Editing a nanobody against a Streptomyces kinase

The starting design is a 122-residue nanobody that sits with its CDR2 and CDR3 loops against a serine/threonine protein kinase from Streptomyces, possibly just one domain of that protein. Every structure and outcome here is a computed prediction, and none comes from an assay.

Target sequence: MLSAAPATASPAPGFLAPDQLPPHASSPWRAGDVTDGLPDPEPFCMDGALPDEPGGTHHRVYGTEYDTGAVQVTVVSRTPEAAGELAARLERRAAGCAADWQAENPDGTADGQDYGTVDAGDSAHVYGVHTAPPESEHGVSLFGIAREGSTVTLVRWAQMGTLDDAPVDAFRGTTATAVHNLRH

Starting nanobody: QVQLQESGGGLVQAGGSLRLSCAASGTTISNQRFGWYRQAPGKERELVASIREFAKPKYADSVKGRFTISRDNAKNTVYLQMNSLKPEDTAVYYCAVNRGLFGEFFGRFDYWGQGTQVTVSS

The two are predicted to dock like this:
């Protein structure tokens, strides 16, 4: 009797290794397992924007011993056109993040930056967001949003601080690596 | 909706032990920062211990070596083991979670439990 081999699920797209994130001055990065579905909570400013397709959405969480962390979410869409629409939606969310936060937090301040495209994959773009609640710690995020074929990846790096503290050049490299890893 | 429910408080003599539990619902604890805070009458609320994935637990100096924070991801519960209790440990103890893991709520906790009283008699 021949046993059917288990259907090999298409390998999940490759994810960033810990050493592919922007170096942290005081701690190595560590990573959790690549996990099916969306992270809980969903990434900042991305609530409701990411599909949770069975077998098509995966994520990985990264952290340091300090309050610096990252998450990567990768979505395999049904078509390249659907992936393009998803990437555009995520970019609109990142670009509008500071204004949206400010509207919900009128006593604070927020600032957004468009750091431009990254020459990798079919598309790749980096955004930054700083939020400053009136009596609390400031937060800074970098978003890398990239597409290769039918696959979209979103990388968020975050810590306490301002955009002057953010490692934009290194994160542009991280975003390029993230999209290159999708091919494997 | 995220909810936190503390249990395990009570009255204990100095030198005794208590174990506080914080059961979470509406979120999973594996990727979140949890903290135990305490507030004695007339004093500011202070951080006692915190835990998150990828980092060693952190403790206030006044409790190091006596208190241990831990978590059980399968039960979605965070614990505070309090040994060698002193009258100075008398306070309401609160569990709290920071759901904005990656920067949007640094230094803040989004949700708090109702608190559990710990009283240490001399």
């Amino acid at each position: 009797m021949l046993s059917a081999a288990p259907a090999t699920a298409s390998p999940a797209p490759g994810f960033l290794a810990p050493d592919q994130l922007p170096p942290h001055a005081s701690s190595p990065w560590r990573a959790g397992d690549v996990t099916d579905g969306l992270p809980d909570p969903e990434p900042f400013c991305m609530d409701g924007a990411l599909p949770d397709e069975p077998g098509g959405t995966h994520h990985r969480v990264y952290g340091t011993e300090y309050d610096t962390g990252a998450v990567q979410v990768t979505v395999v869409s049904r078509t390249p056109e659907a992936a393009g629409e998803l990437a555009a939606r995520l970019e609109r969310r990142a670009a509008g993040c500071a204004a949206d936060w400010q509207a919900e937090n009128p006593d604070g301040t927020a600032d957004g930056q468009d750091y431009g495209t990254v020459d990798a994959g079919d598309s790749a773009h980096v955004y930054g967001v700083h939020t400053a609640p009136p009596e609390s710690e400031h937060g800074v995020s970098l978003f890398g949003i990239a597409r290769e074929g039918s696959t979209v990846t979103l990388v968020r790096w975050a810590q306490m601080g301002t955009l002057d503290d953010a490692p934009v050049d290194a994160f542009r490299g991280t975003t390029a690596t993230a999209v290159h890893n999708l091919r494997h | 909706q995220v909810q936190l429910q503390e249990s395990g408080g009570g009255l204990v003599q100095a030198g005794g032990s208590l174990r506080l539990s914080c059961a979470a619902s509406g979120t999973t604890i594996s990727n979140q920062r949890f903290g135990w805070y305490r507030q004695a009458p007339g004093k500011e609320r202070e951080l006692v211990a915190s835990i998150r994935e990828f980092a060693k637990p952190k403790y206030a100096d006044s409790v190091k070596g006596r208190f241990t924070i831990s978590r059980d991801n399968a039960k979605n519960t965070v614990y505070l083991q309090m040994n060698s209790l002193k009258p100075e440990d008398t306070a309401v103890y609160y569990c709290a979670v920071n759901r904005g893991l990656f920067g949007e709520f640094f230094g803040r906790f989004d949700y708090w439990g109702q608190g559990t009283q710990v009283t240490v008699s001399s």

Numbering runs sequentially along each chain, with no antibody scheme. The nanobody's R33 and R52 form salt bridges with target D67, while F54 lies against target R30, A31 and V61 to G63. In CDR3, R99 pairs with target D40 and E104 with target R156. F102 rests on target G69, A70, R156 and A158, and F106 on target E137, Q159 and M160. Each mutant is made from the best design so far, the current lead, and compared with it.

1. Is F106G worth synthesizing for tighter binding? Probably not: predicted binding is about the same, so the starting design remains the current lead. Glycine gives up this CDR3 ring's packing and the backbone hydrogen bond to target S136, leaving it just grazing target S136 and E137. The R33 salt bridge goes too. The contacts don't explain why these losses cost so little.

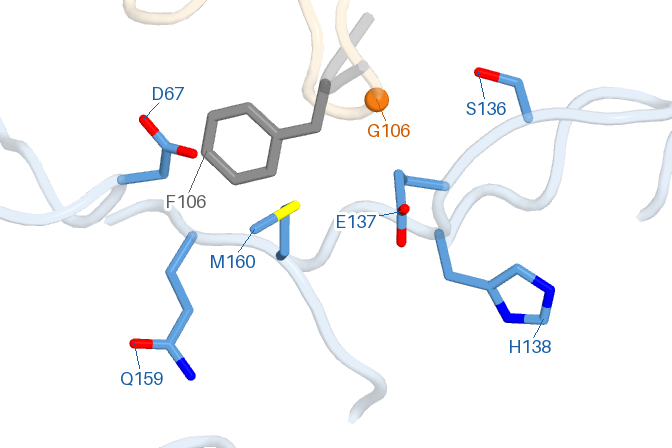
F106G near target D67, S136, E137, H138, Q159 and M160, with the old side chain gray, the new one orange and target residues blue. Here and below, any dashes link polar atoms that lie close in one sampled model; the text follows the consensus of the predictions, so the two can differ.

2. Would dropping G107R from the panel mean missing a better binder? Yes, it is predicted to bind better and becomes the current lead. The CDR3 glycine only brushed target S136 and E137, and arginine finds no steady partner. The pose shifts, though: R99 and F102 gain packing on target P41, L101 meets target D67, and F102 leaves target G69. The benefit may be indirect, with a less flexible backbone reseating the loop.

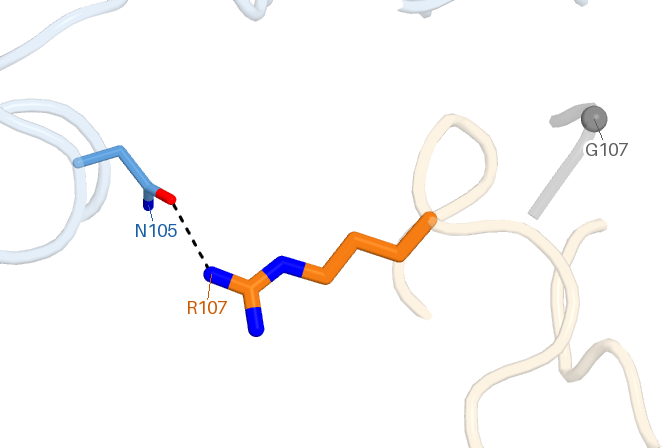
G107R with target N105, the old binder laid onto the new pose.

3. Does F102W+R107K undermine what the current lead does well? Yes, predicted binding falls sharply. In CDR3, phenylalanine lay against target P41 and V61, whereas tryptophan sits on target G69, A70, R156 and A158. Lysine, replacing an unpartnered arginine, only skims target S136. In CDR1, T28 loses its hydrogen bond to target D40 and Q32 leaves target P41. The larger ring may fit poorly beside that proline, but either edit could be responsible.

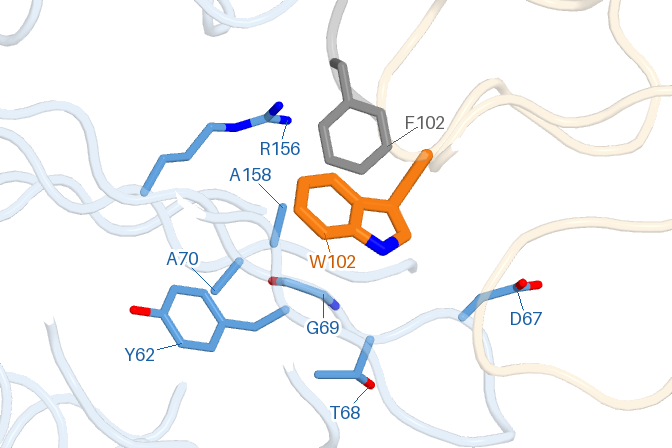
F102W with target Y62, D67, T68, G69, A70, R156 and A158, the old binder laid onto the new pose.

4. Is E53L worth making? No, it is predicted to bind far worse. The CDR2 glutamate has no lasting contact with the target, yet with leucine the nanobody cannot be placed with confidence. No lost contact accounts for this. The glutamate might help organize its own loop.

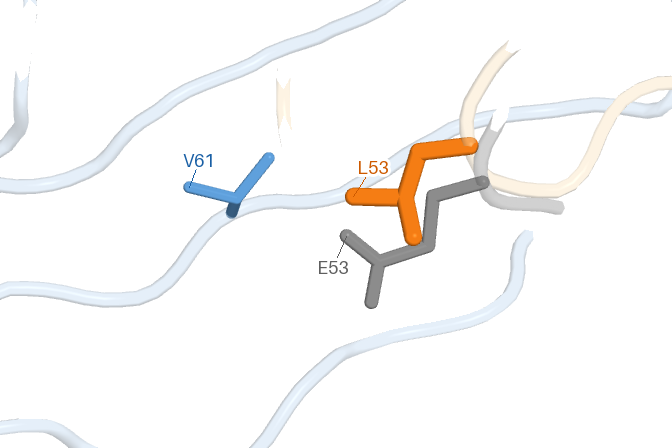
E53L beside target V61.

5. Would skipping T28P+E53H mean passing up a better binder? No, the predicted decline is large, and again no reliable pose emerges. T28 in CDR1 made a backbone hydrogen bond to target D40, while E53 had no steady partner. Proline lacks a backbone NH and restricts loop shape, which could spoil that bond, but the histidine may matter as much.

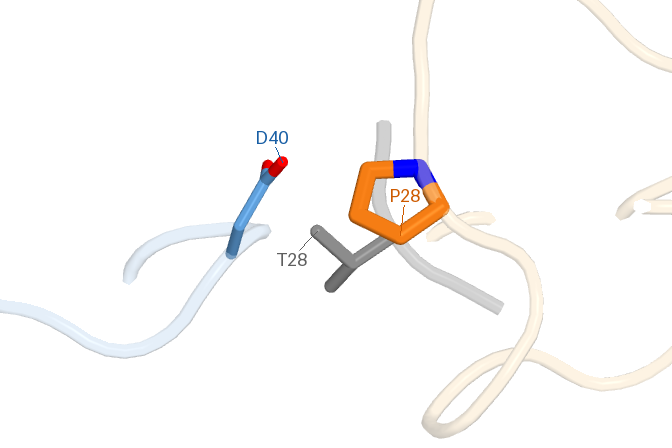
T28P beside target D40.

6. Does R52Q undercut the current lead? Yes, predicted binding is much weaker. This CDR2 arginine hydrogen-bonds to the backbone of target T64, E65 and Y66 and pairs with target D67. Shorter, neutral glutamine hardly reaches Y66 and D67. The pose shifts, giving K56 a salt bridge to target E65 but pulling R99 off target P41. Arginine's broad, charged tip seems well suited to this loop's carbonyls.

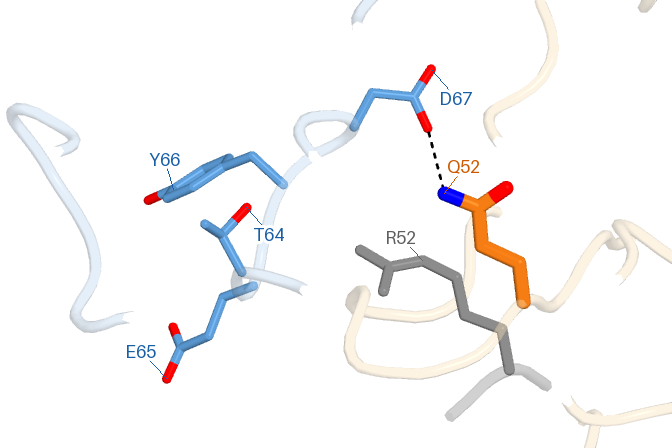
R52Q with target T64, E65, Y66 and D67.

7. Is R52K+F106S a candidate for synthesis? No, it is expected to bind far worse. Lysine retains the positive charge, but of arginine's contacts it keeps only the bond to the target Y66 backbone. At 106, a faint touch on target G139 becomes one on target S136. The pose moves, and although E104 pairs with target R156, R33 loses target D67 and F102 leaves target P41. Charge alone may not be enough at 52, though serine could contribute to the loss.

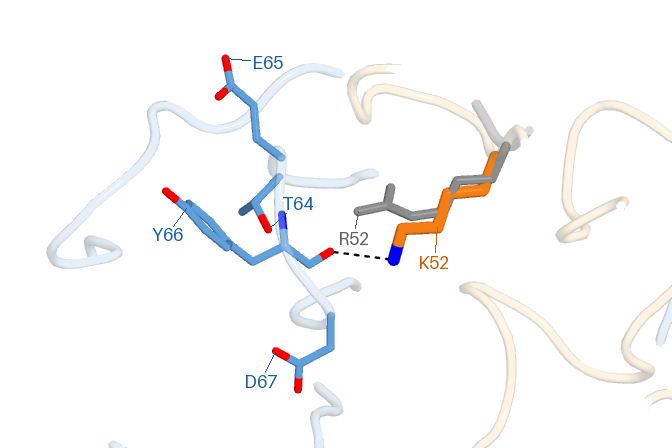
R52K with target T64, E65, Y66 and D67.

8. Would leaving out K56I+F105P cost us a better binder? No, modelled binding drops steeply. In CDR2, isoleucine packs against target E65, which lysine only grazed. In CDR3, proline brushes target T131, where phenylalanine had no consistent contact. Meanwhile R52 loses its bonds to the backbone of target T64 and E65, and the added packing apparently cannot compensate.

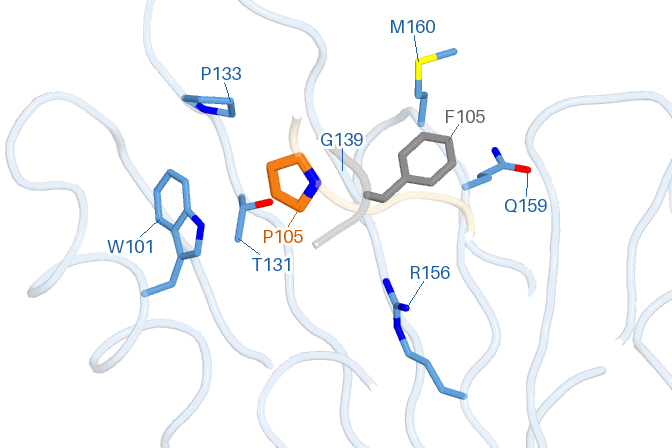
F105P with target W101, T131, P133, G139, R156, Q159 and M160.

9. Does F105P by itself undermine the current lead? Yes, the predicted loss is large even without K56I. Proline replaces the unengaged ring with glancing contacts along target T131, P133, S136 and E137. The pose shifts, and despite some new contacts, T28 loses its bond to target D40 and R52 its bond to target E65. Proline may force an unsuitable bend at this point in CDR3.

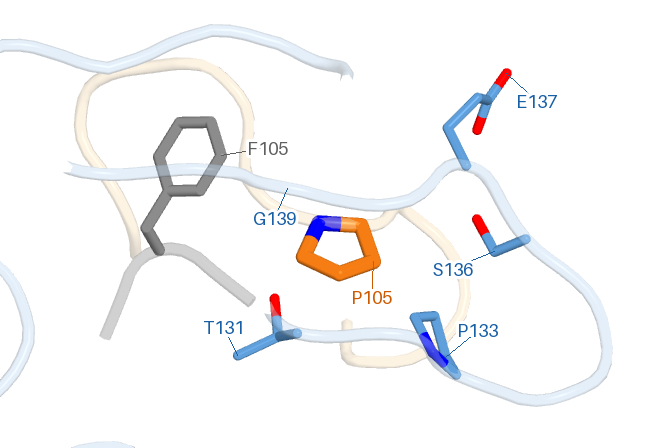
F105P with target T131, P133, S136, E137 and G139, the old binder laid onto the new pose.

10. Is F102L+E104P worth synthesizing? Yes, it is predicted to bind far better and becomes the current lead. Where phenylalanine touched target P41 and V61, leucine nestles against target P39, P41 and V71, and its backbone hydrogen-bonds to target R156 and the backbone of target F44. Proline keeps glutamate's packing on F44 but gives up a hydrogen bond to target W101. The nanobody's L101 moves onto target V61 and G63, and N31 bonds to the target D40 backbone, though R52 loses its salt bridge. A slimmer side chain and a stiffer turn may let CDR3 sit closer, but the credit belongs to the pair.

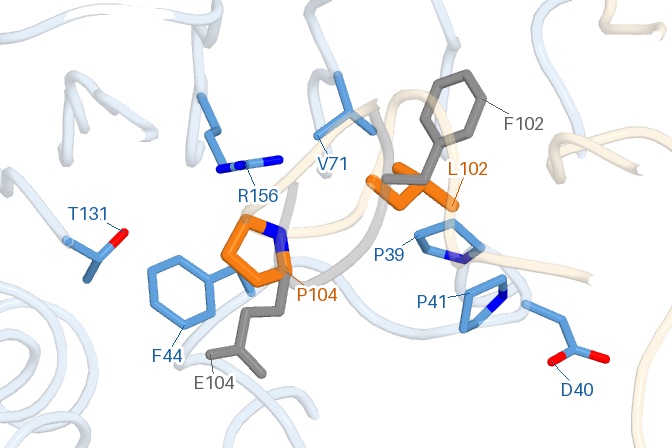
F102L+E104P with target P39, D40, P41, F44, V71, T131 and R156.

11. Would dropping N31K+R108E mean missing a better binder? No, it is predicted to be far worse, with no trustworthy pose. N31 in CDR1 bonded to the target D40 backbone, while R108 in CDR3 lay on target P133 and made a backbone bond to target E137. Glutamate near E137 could be repelled, and lysine may be too long to replace asparagine. This mutant cannot separate the two.

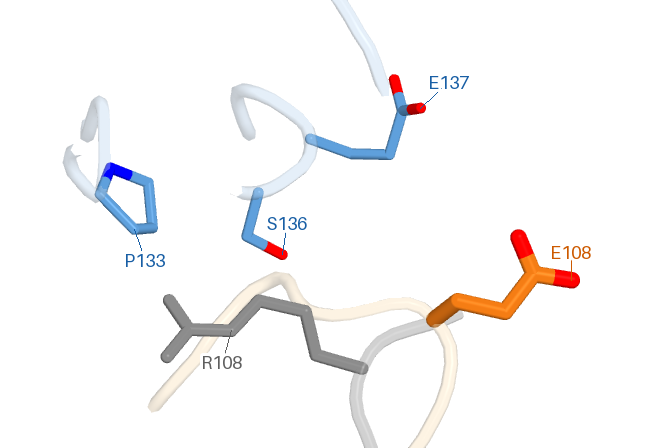
R108E with target P133, S136 and E137.

12. Does R52K+E53L erode what the current lead has built? Yes, predicted binding is worse. Lysine keeps the bond to the target Y66 backbone and pairs with target D67, but loses target T64. Leucine, replacing the unpartnered glutamate, just skims target V61 and T64. N31, K56 and L101 also lose contacts, which suggests that a new salt bridge cannot make up for looser seating.

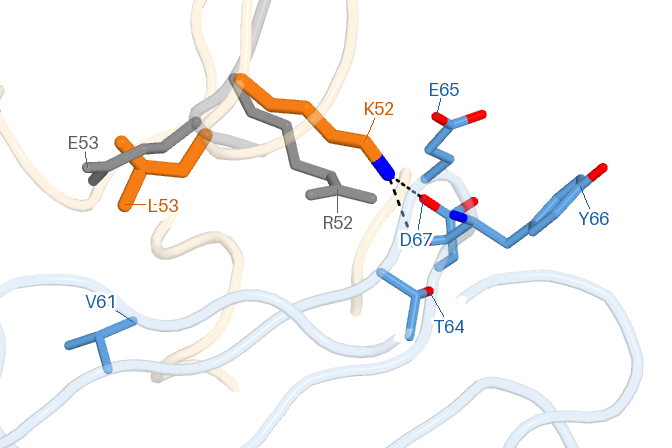
R52K+E53L with target V61, T64, E65, Y66 and D67.

13. Is R52K+R107K worth ordering? No, it is computed to bind far worse. This time K52 keeps arginine's bonds to target T64 and Y66. In the current lead, R107 has acquired a salt bridge with target D67, a backbone bond to target E137 and packing on target M160, and lysine keeps only the packing. R108 also leaves target P133. Arginine's longer reach may matter at 107, though the edit at 52 could also be responsible.

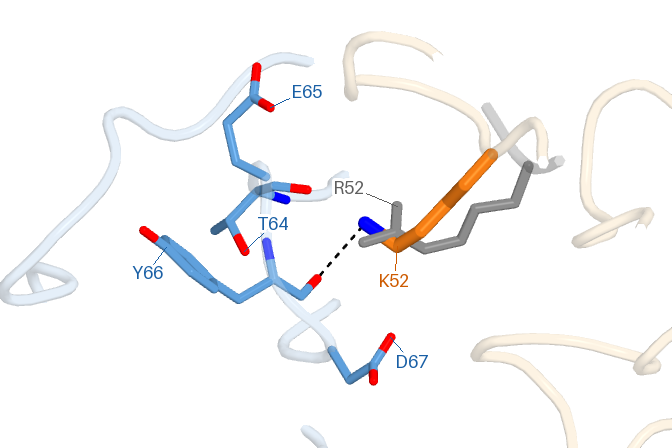
R52K with target T64, E65, Y66 and D67.

14. Would omitting E53L on this newer background mean missing a better binder? No, predicted binding falls a long way. Leucine packs on target V61, a contact glutamate never held. Next door, however, R52 loses its bonds to target T64 and Y66, and N31 loses target D40. This fits the idea that E53 supports the shape of CDR2.

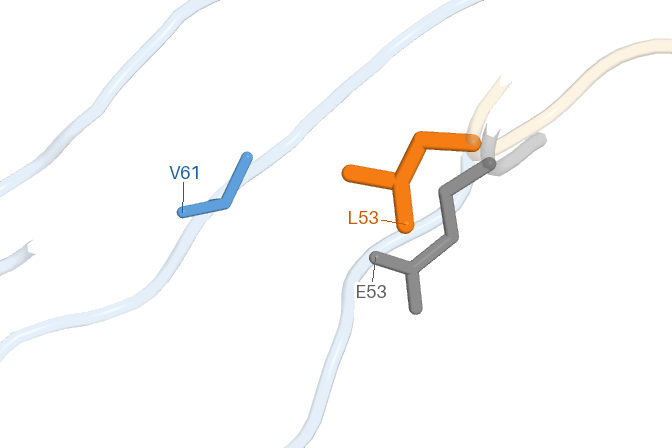
E53L beside target V61.

15. Does R52K alone undermine the current lead? Yes, and the predicted drop is large. Lysine holds the target Y66 backbone but not T64, while N31 lets go of target D40, K56 of target E65 and L101 of target V61. Arginine probably steadies the interface beyond its own bonds. The contacts don't explain why R52K and E53L each do more harm alone than together.

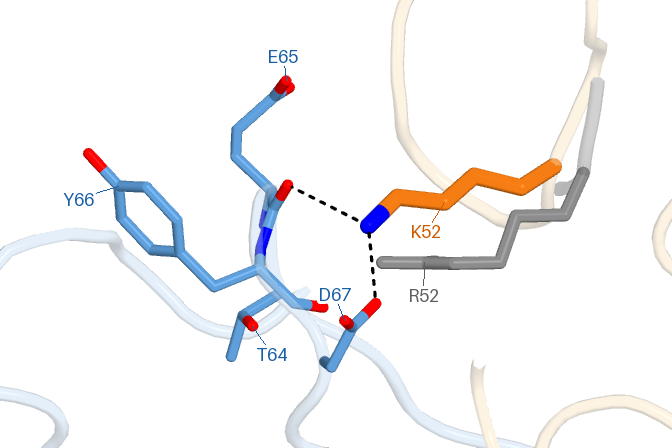
R52K with target T64, E65, Y66 and D67.

16. Is K58G+R108K worth making for tighter binding? No, it is predicted to bind worse. Glycine removes a CDR2 salt bridge with target E65. Lysine at 108 gives up arginine's packing on target P133 and its backbone bond to target E137, and merely grazes S136 and E137. T28 gains a hydrogen bond to target D40, but that seems too little to offset losses in both loops.

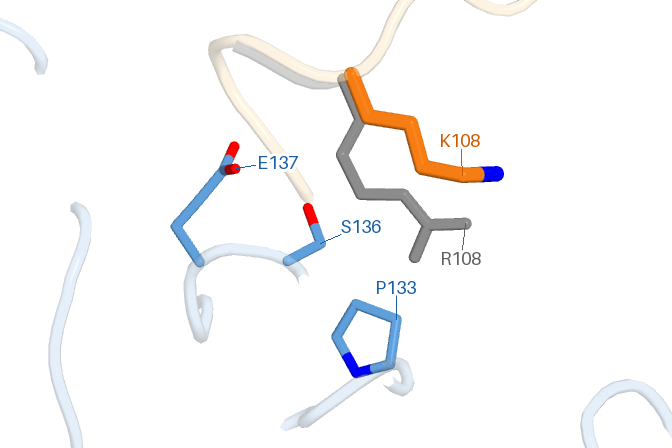
R108K with target P133, S136 and E137.

17. Would cutting R33K+R52L from the panel lose a better binder? No, expected binding is much weaker. Lysine at 33 in CDR1 preserves the salt bridge with target D67. Leucine's side chain cannot hydrogen-bond, so the links to target T64 and Y66 give way to faint contact with Y66 and D67. L101 also leaves target V61 and G63. Position 52 is the likelier cause, given the other substitutions there.

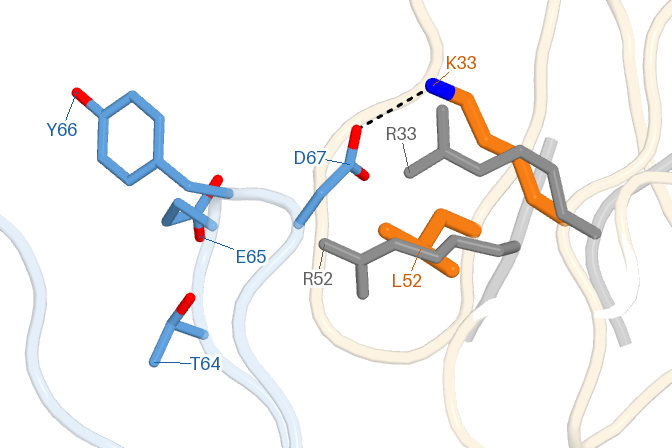
R33K+R52L with target T64, E65, Y66 and D67.

18. Does Q32N+R33K undermine the current lead? No, it builds on it, with better predicted binding, and takes over as the current lead. In CDR1, the shorter asparagine still packs on target P41, as glutamine did. Lysine gives up the salt bridge and only brushes target D67, while L101 gains packing on target G69. Smaller side chains might leave CDR3 room to settle, but the contacts don't clearly explain the gain or assign it to either edit.

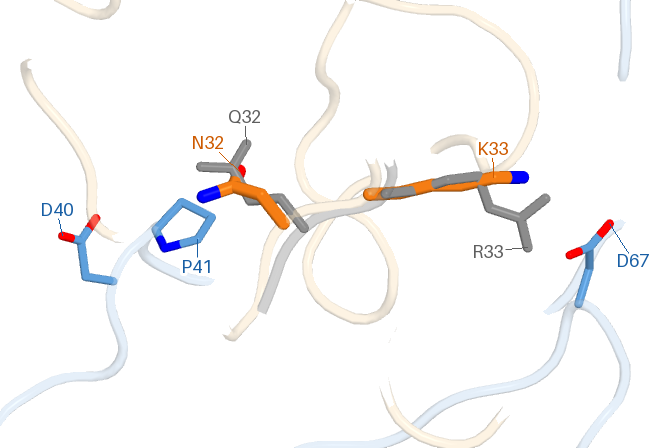
Q32N+R33K with target D40, P41 and D67.

The best design overall carries Q32N+R33K+F102L+E104P+G107R. It is predicted to bind far better than the start, with a confidently modelled interface.

Final nanobody: QVQLQESGGGLVQAGGSLRLSCAASGTTISNNKFGWYRQAPGKERELVASIREFAKPKYADSVKGRFTISRDNAKNTVYLQMNSLKPEDTAVYYCAVNRGLLGPFFRRFDYWGQGTQVTVSS

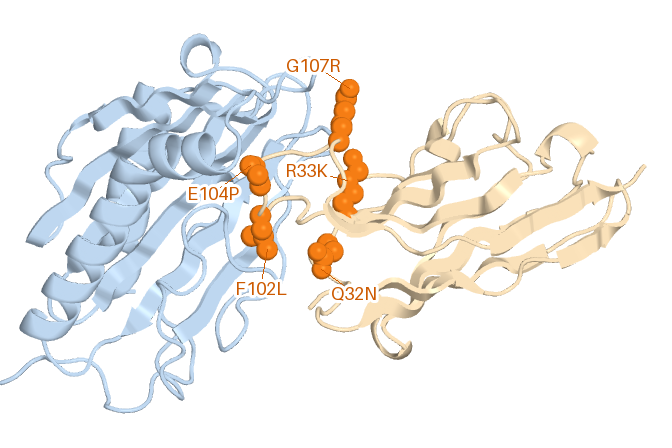
The final complex, with the target pale blue, the binder pale orange and the side chains that differ from the start as orange spheres.

So what does this target want? Along its acidic T64 to D67 loop, the predictions favor positive side chains that also donate hydrogen bonds. Arginine at 52 grips the backbone, R107 pairs with D67 and K58 pairs with E65, while the salt bridge from position 33 appears dispensable. Around target D40 and P41, the favored design uses small polar residues: T27, T28, N31 and N32.

In CDR3, the predictions favor leucine at 102 together with proline at 104, fitted against target P41, F44 and V71, with the backbone of 101 to 103 bonding to target R156. L101 and CDR2's F54 cover target V61 and G63, though neither was edited. F105, F106 and R108 end up spread over the target surface around P133, E137 and M160.

The predictions argue against replacing R52, even with lysine, and against leucine at 53 or proline at 105. Tryptophan at 102, lysine at 107 and changes at 28, 31, 56, 58 and 108 also fare poorly, but only appear alongside other edits. E53 and F105 both proved sensitive while making no steady contact, so a residue that seems idle may still be shaping the loop that binds.